Target, the reductase component of 4-nitrophenol 4-monooxygenase/4-nitrocatechol 2-monooxygenase from Actinomycetes: MVDEQAFRDLMAGVCAPVTIVTTSADGPHGTTVSAFASLSLRPPMVTVALDRSSGLLARILRTGRFGVNILGSGQAETALAFARRGDRFASVAWYTDQGLPRLAEAPGFLACDLARPVDGGDHLLLLGTVRAVRSRTAAPLVYGNRIFGTHSGFADRPRRPIDDLISACSR
Starting binder, a nanobody: EVKLVESGGGLVQPGGSLRLSCAASGSIPGPFIMGWYRQTPGKQRDLVADIISNGRAKYGDSVKGRFTISRDNTKNTVYLQMNSLKPEDTAVYYCYGELTERNKYWGQGTQVTVSS

All the structures and binding outcomes here are computed; nothing has been measured. Residues are numbered sequentially along each chain as shown, not by an antibody scheme.

The nanobody sits over a helix and a neighbouring strand of the target. The helix offers greasy Ala58 and Leu61, and the strand runs from Asp113 to Asp119, mixing nonpolar residues with charged ones. In the starting model, the binder's Pro29 rests against Ala58 and Leu61, while its Phe32 covers the target's Leu114 and Pro117. The binder's Ser53 and Asn73 hydrogen-bond to the helix backbone. Its Arg56 pairs with the target's Asp113, and its Glu101 with the target's Arg116. Binder residues Leu99, Thr100 and Arg102 fill in around Leu61 and Asp119.

### Arg56 to Phe and Arg102 to Ile

For binding to the target, is the Arg56 to Phe, Arg102 to Ile variant an upgrade or a downgrade? A downgrade, and a large one by prediction, so the starting design remains the best design so far. Arg56, in CDR2, forms a salt bridge with the target's Asp113, and Arg102, in CDR3, lies against Asp119. The new side chains have no reliably modelled position. A likely factor is charge: neither Phe nor Ile can pair with an acidic residue.

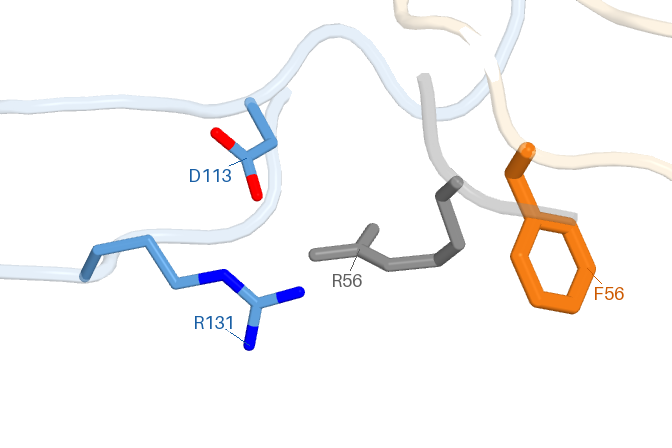
Arg56 to Phe, with the old side chain in gray, the new one in orange, and the target's Asp113 and Arg131 in blue. These views use one predicted model apiece and draw its polar contacts as dashes; the text follows the consensus of the predictions, so the two can differ.

### Pro29 to Asp and Phe32 to Gln

Is binding lost with Pro29 to Asp and Phe32 to Gln? Yes, predicted binding declines sharply, and the starting design still leads. Both positions are in CDR1. Pro29 touches the target's Ala58 and Leu61, and Phe32 covers Leu114 and Pro117. The model can't place the replacements with confidence, but both put polar groups where the target is mostly nonpolar, which probably hurts.

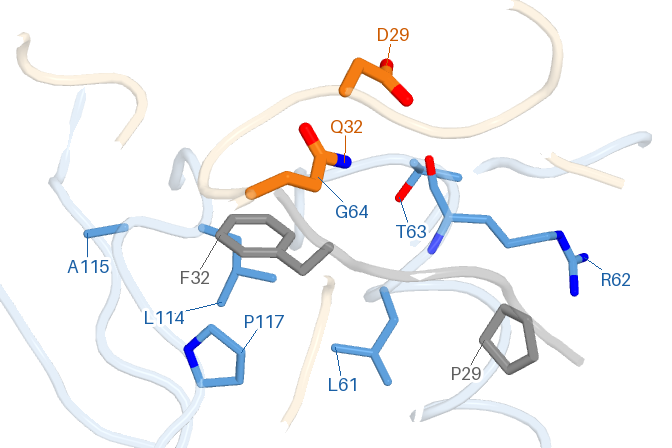
Pro29 to Asp and Phe32 to Gln, near the target's Leu61, Leu114 and Pro117.

### Asn54 to Trp and Leu99 to Met

Should Asn54 to Trp and Leu99 to Met go into the affinity-maturation round? No; together they seem to undermine predicted binding, though less drastically than the variants above. The starting design is kept. Asn54, in CDR2, sits by the target's Gly64, and Leu99, in CDR3, rests on Leu61. The new contacts are too uncertain to read. Trp is far bulkier than Asn, so crowding at position 54 is one possible cause.

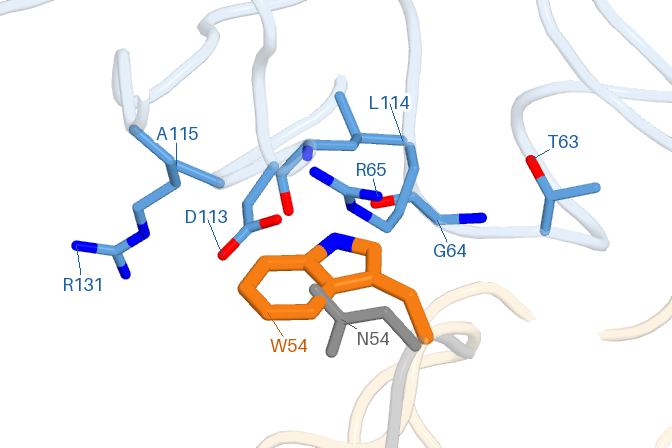
Asn54 to Trp, laid onto the earlier design's pose, near the target's Gly64, Arg65 and Asp113.

### Asn54 to Leu and Asn103 to Glu

For binding to the target, is the Asn54 to Leu, Asn103 to Glu variant an upgrade or a downgrade? An upgrade: binding is predicted to be better, and this becomes the best design so far. Leu54 moves from the target's Gly64 to Arg65 and Asp113. In CDR3, Asn103 has only a marginal contact with Asp119, whereas Glu103 forms a salt bridge with the target's Arg52. That opposite-charge pairing plausibly helps, despite Asp119 lying close by, but the two substitutions aren't tested apart.

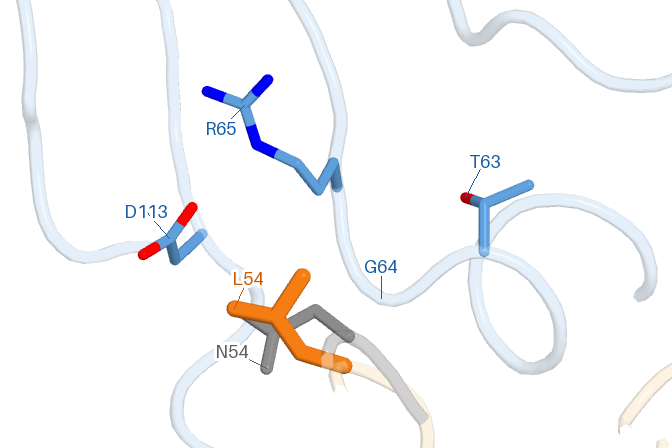
Asn54 to Leu, near the target's Gly64, Arg65 and Asp113.

### Ser53 to Gly and Thr100 to Leu

Is binding lost with Ser53 to Gly and Thr100 to Leu? Yes, the predicted loss is large, and Ser53 and Thr100 stay. The side chain of Ser53, in CDR2, hydrogen-bonds to the backbone of the target's Leu61. Thr100, in CDR3, touches Val118 and Asp119. Neither replacement is modelled with confidence, but Gly has no side chain to make that hydrogen bond, which may explain part of the drop.

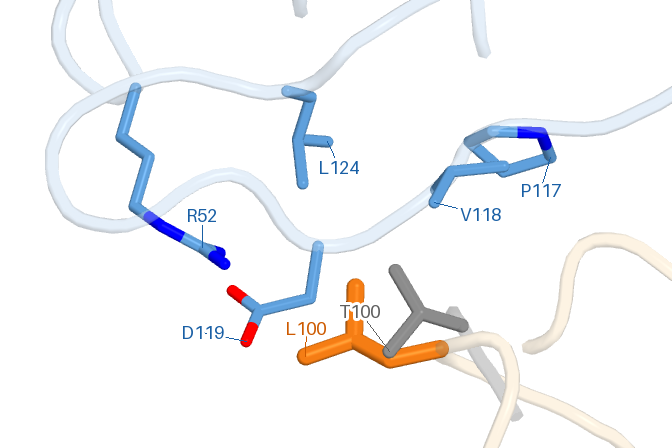
Thr100 to Leu, near the target's Pro117, Val118 and Asp119.

### Pro29 to Met and Thr100 to Phe

Should Pro29 to Met and Thr100 to Phe go into the affinity-maturation round? No; the pair is predicted to undermine binding badly, and the best design so far is unchanged. Pro29 lies on the target's Ala58 and Leu61, and Thr100 on Val118 and Asp119. No dependable contacts emerge for Met29 or Phe100. Phe is much larger than Thr, so it may simply not fit, though the pair leaves the blame unassigned.

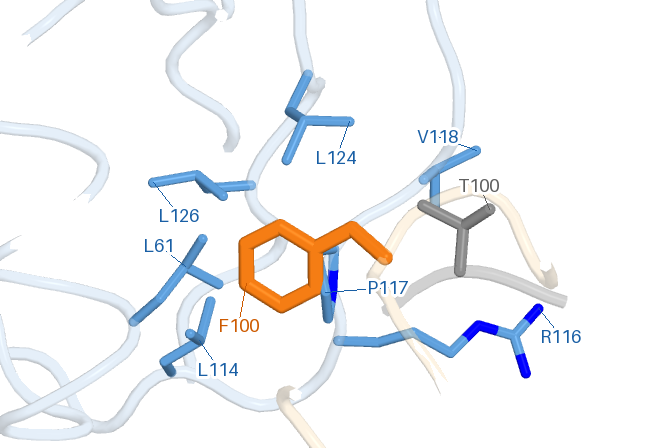
Thr100 to Phe, laid onto the earlier design's pose, near the target's Pro117, Val118 and Leu124.

### Phe32 to Asn and Thr100 to Ser

For binding to the target, is the Phe32 to Asn, Thr100 to Ser variant an upgrade or a downgrade? A downgrade, again predicted to be large, so neither substitution is carried forward. By now Phe32 spans the target's Leu114, Ala115, Arg116 and Pro117, with Thr100 beside it on Val118 and Asp119. The variant's own contacts are unclear. Asn is small and polar, a poor stand-in for an aromatic ring on this largely nonpolar stretch, which is the likelier source of trouble.

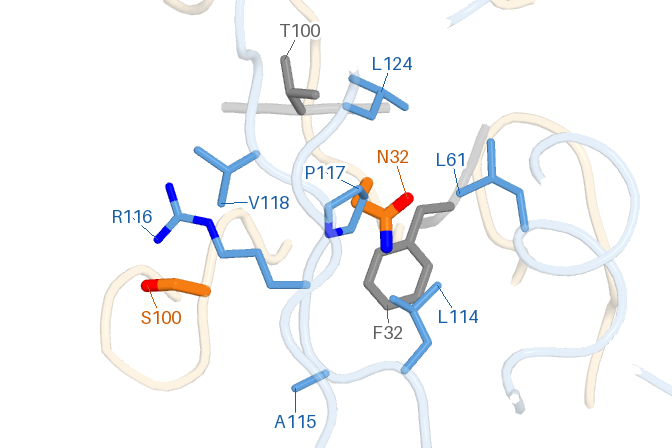
Phe32 to Asn and Thr100 to Ser, near the target's Leu114, Pro117 and Val118.

### Arg102 to Gly and Glu103 to Arg

Is binding lost with Arg102 to Gly and Glu103 to Arg? Yes, predicted binding falls steeply, and the best design so far keeps both residues. There, Arg102 forms a salt bridge with the target's Asp119, and Glu103 forms one with Arg52. The replacements have no trustworthy placement. Still, Arg103 would bring positive charge towards the positively charged Arg52, so repulsion is a reasonable suspect.

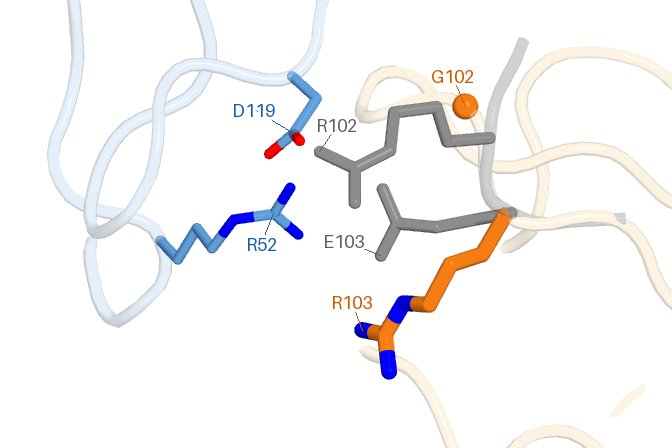
Arg102 to Gly and Glu103 to Arg, laid onto the earlier design's pose, near the target's Arg52 and Asp119.

### Pro29 to Leu and Gly30 to Pro

Should Pro29 to Leu and Gly30 to Pro go into the affinity-maturation round? Yes; the pair seems to boost binding, with a large predicted gain, and it becomes the best design so far. Pro29 touches the target's Ala58 and Leu61; Leu29 keeps both and adds Arg52 and Leu57. Gly30 only grazes Leu61, while Pro30 rests on Ala58, Leu61 and Arg62. More nonpolar surface against a greasy helix probably helps, though the credit can't be divided between them.

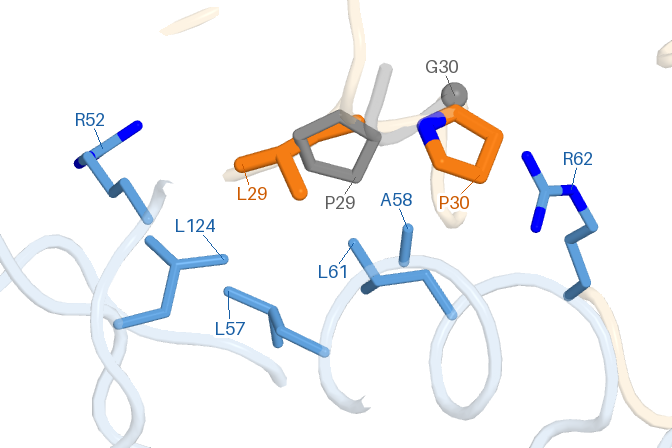
Pro29 to Leu and Gly30 to Pro, near the target's Leu57, Ala58, Leu61 and Arg62.

### Leu99 to Ile and Arg102 to Glu

For binding to the target, is the Leu99 to Ile, Arg102 to Glu variant an upgrade or a downgrade? Neither; it's a sideways move by prediction, and the best design so far is retained. Leu99 lies on the target's Leu61 and Leu124, but Ile99 touches them only lightly. Glu102 has a weaker contact with Asp119 than Arg102 does, and the binder's Glu101 loses its salt bridge with the target's Arg116. Thr100 picks up Pro117 and Leu124, which may offset some of this.

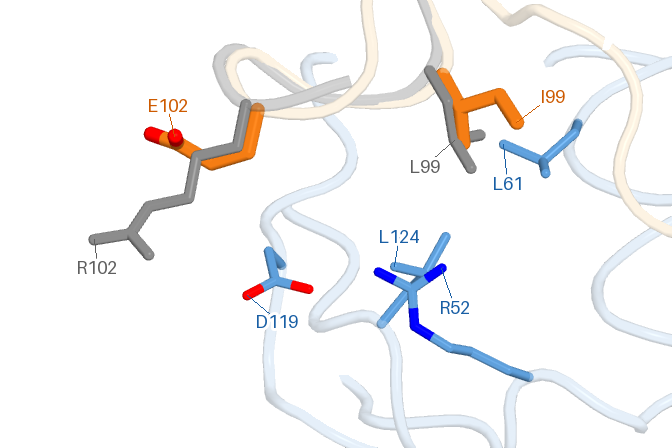
Leu99 to Ile and Arg102 to Glu, near the target's Leu61, Asp119 and Leu124.

### Leu29 to Pro and Leu54 to Asn

Is binding lost with Leu29 to Pro and Leu54 to Asn? Yes, a large decline is predicted, so both leucines stay. These substitutions restore the starting residues while leaving Pro30 in place. Pro29 keeps the target's Leu57 and Leu61 but gives up Arg52 and Ala58. Asn54 leaves Arg65 and Asp113 for faint contact with Thr63 and Gly64. Less nonpolar contact is the probable reason, shared between the two sites.

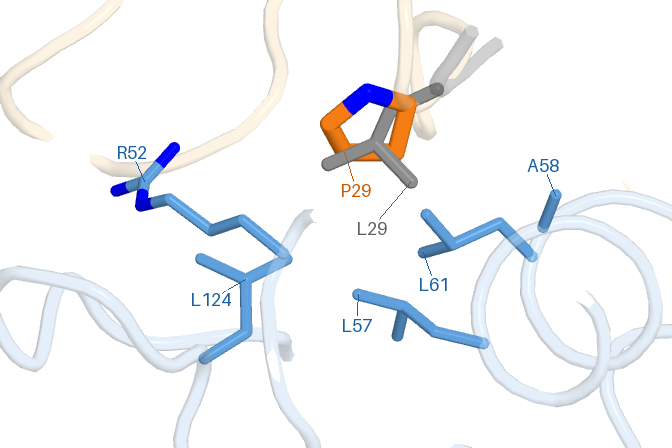
Leu29 to Pro, near the target's Arg52, Leu57, Ala58 and Leu61.

### Leu29 to Asn and Leu99 to Gly

Should Leu29 to Asn and Leu99 to Gly go into the affinity-maturation round? No; they seem to undermine binding, with a large predicted loss, and the best design so far stands. Leu29 covers the target's Arg52, Leu57, Ala58 and Leu61, while Leu99 reaches Leu61 and Leu124. Nothing firm can be said about the new contacts. Asn is polar and Gly has no side chain, so both likely sacrifice nonpolar contact.

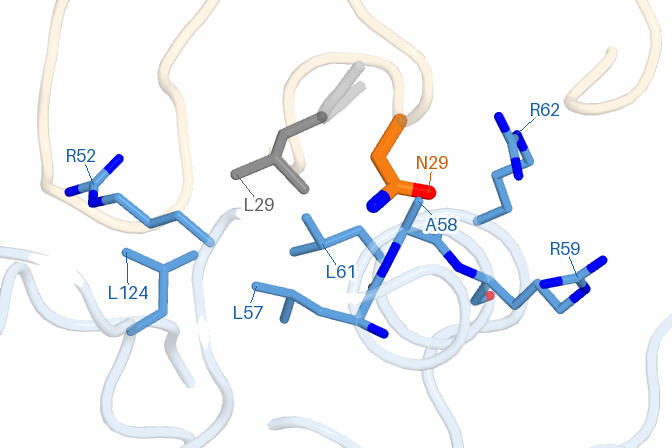
Leu29 to Asn, laid onto the earlier design's pose, near the target's Leu57, Ala58 and Leu61.

### Pro30 to Leu and Phe32 to Tyr

For binding to the target, is the Pro30 to Leu, Phe32 to Tyr variant an upgrade or a downgrade? Neither; predicted binding is about level, and the best design so far is not replaced. Leu30 only skims the target's Leu61, losing Pro30's contact with Ala58 and Arg62. Tyr32 stays on Leu114 and Pro117, and its side chain hydrogen-bonds to the backbone of Leu114. Keeping an aromatic ring there, with that added bond, may balance the losses.

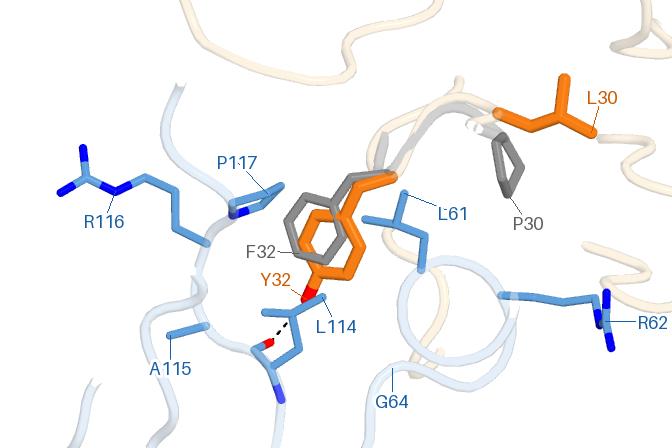
Pro30 to Leu and Phe32 to Tyr, near the target's Leu61, Arg62, Leu114 and Pro117.

### Phe32 to Leu and Leu99 to Ile

Is binding lost with Phe32 to Leu and Leu99 to Ile? Yes, and by a wide predicted margin, so Phe32 and Leu99 remain. Leu32 still touches the target's Leu114 and Pro117 but drops Ala115 and Arg116. Ile99 makes only light contact with Pro117 and Leu124. Since Ile99 appears in an earlier variant that holds level, the missing aromatic ring at position 32 is the stronger suspect.

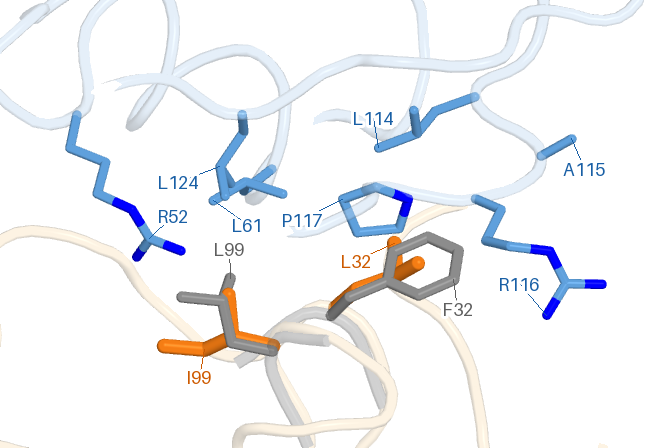
Phe32 to Leu and Leu99 to Ile, near the target's Leu61, Leu114, Pro117 and Leu124.

### Leu29 to Tyr and Phe32 to Gly

Should Leu29 to Tyr and Phe32 to Gly go into the affinity-maturation round? No; the predicted damage to binding is large, and the best design so far is untouched. Tyr29 does well on paper: it keeps all of Leu29's contacts, and its side chain hydrogen-bonds to the backbone of the target's Arg52 and Ser53. Gly32, however, has no lasting contact with the target. Losing the whole Phe32 side chain probably outweighs anything Tyr29 adds.

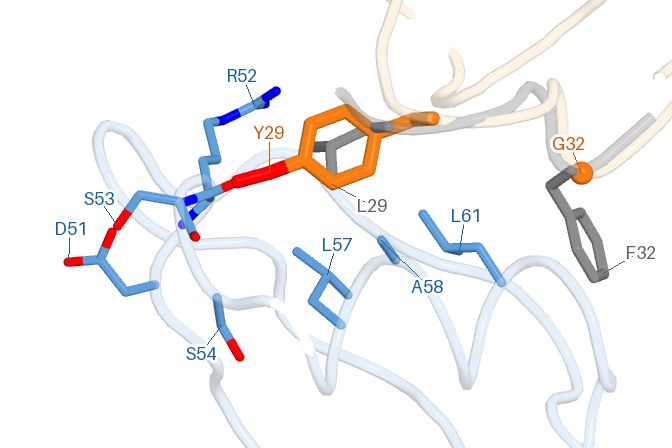
Leu29 to Tyr and Phe32 to Gly, near the target's Arg52, Ser53, Leu57 and Leu61.

### Leu29 to Met and Pro30 to Phe

For binding to the target, is the Leu29 to Met, Pro30 to Phe variant an upgrade or a downgrade? A downgrade, plain rather than drastic by prediction, so Leu29 and Pro30 are kept. Met29 touches the same target residues as Leu29: Arg52, Leu57, Ala58 and Leu61. Phe30 holds on to Arg62 but loses Ala58 and Leu61. The bulkier Phe may fit less well there, though the contacts alone don't settle it.

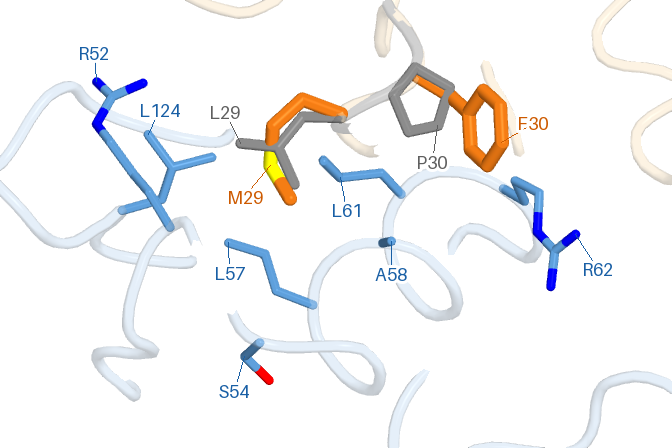
Leu29 to Met and Pro30 to Phe, near the target's Leu57, Ala58, Leu61 and Arg62.

### The best design overall

The best design overall is the variant that brings in Leu29 and Pro30, on top of the earlier Leu54 and Glu103. It is predicted to bind far better than the starting nanobody, and its interface is modelled with confidence.

Best design: EVKLVESGGGLVQPGGSLRLSCAASGSILPPFIMGWYRQTPGKQRDLVADIISLGRAKYGDSVKGRFTISRDNTKNTVYLQMNSLKPEDTAVYYCYGELTEREKYWGQGTQVTVSS

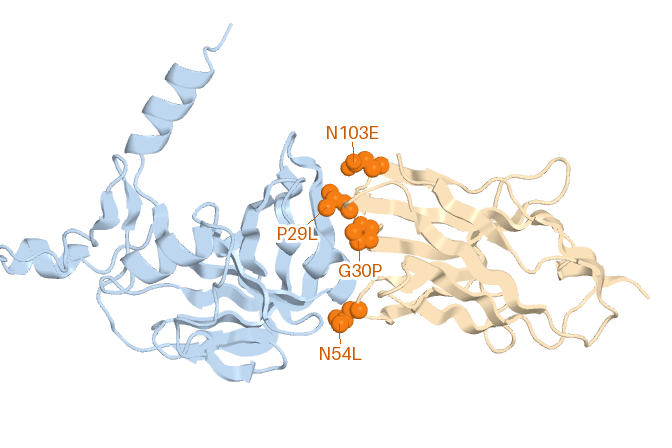
The whole complex, with the target in pale blue, the binder in pale orange, and the side chains that differ from the start as orange spheres.

### What this target wants from a binder

The predictions favor a nonpolar CDR1 against the target's helix. Leu at position 29 covers Leu57, Ala58 and Leu61, and Pro at 30 extends that patch. Asp or Asn at 29 appears only in variants that fare badly. Position 30 may tolerate Leu, while Phe comes with a loss.

Position 32 wants an aromatic ring against the strand from Leu114 to Pro117. Phe serves well and Tyr looks acceptable, but every variant with Gln, Asn, Leu or Gly there is predicted to be far worse.

In CDR2, the predictions favor Leu at 54, beside the target's Arg65 and Asp113, over Asn or Trp. Ser53 is worth keeping for its hydrogen bond to the helix backbone, and Arg56 is best left alone, though each is tested only once and in a pair.

In CDR3, a nonpolar residue suits position 99: Leu is the safe choice, Ile is uncertain, and Gly is best avoided. Thr100 is also best kept, since Leu, Phe and Ser all appear in much weaker variants, though always with a partner that may share the blame. Acidic Glu103 suits the target's Arg52, and a positive charge there is a risk. Arg102 is less clear-cut, because Glu is tolerated alongside Ile99.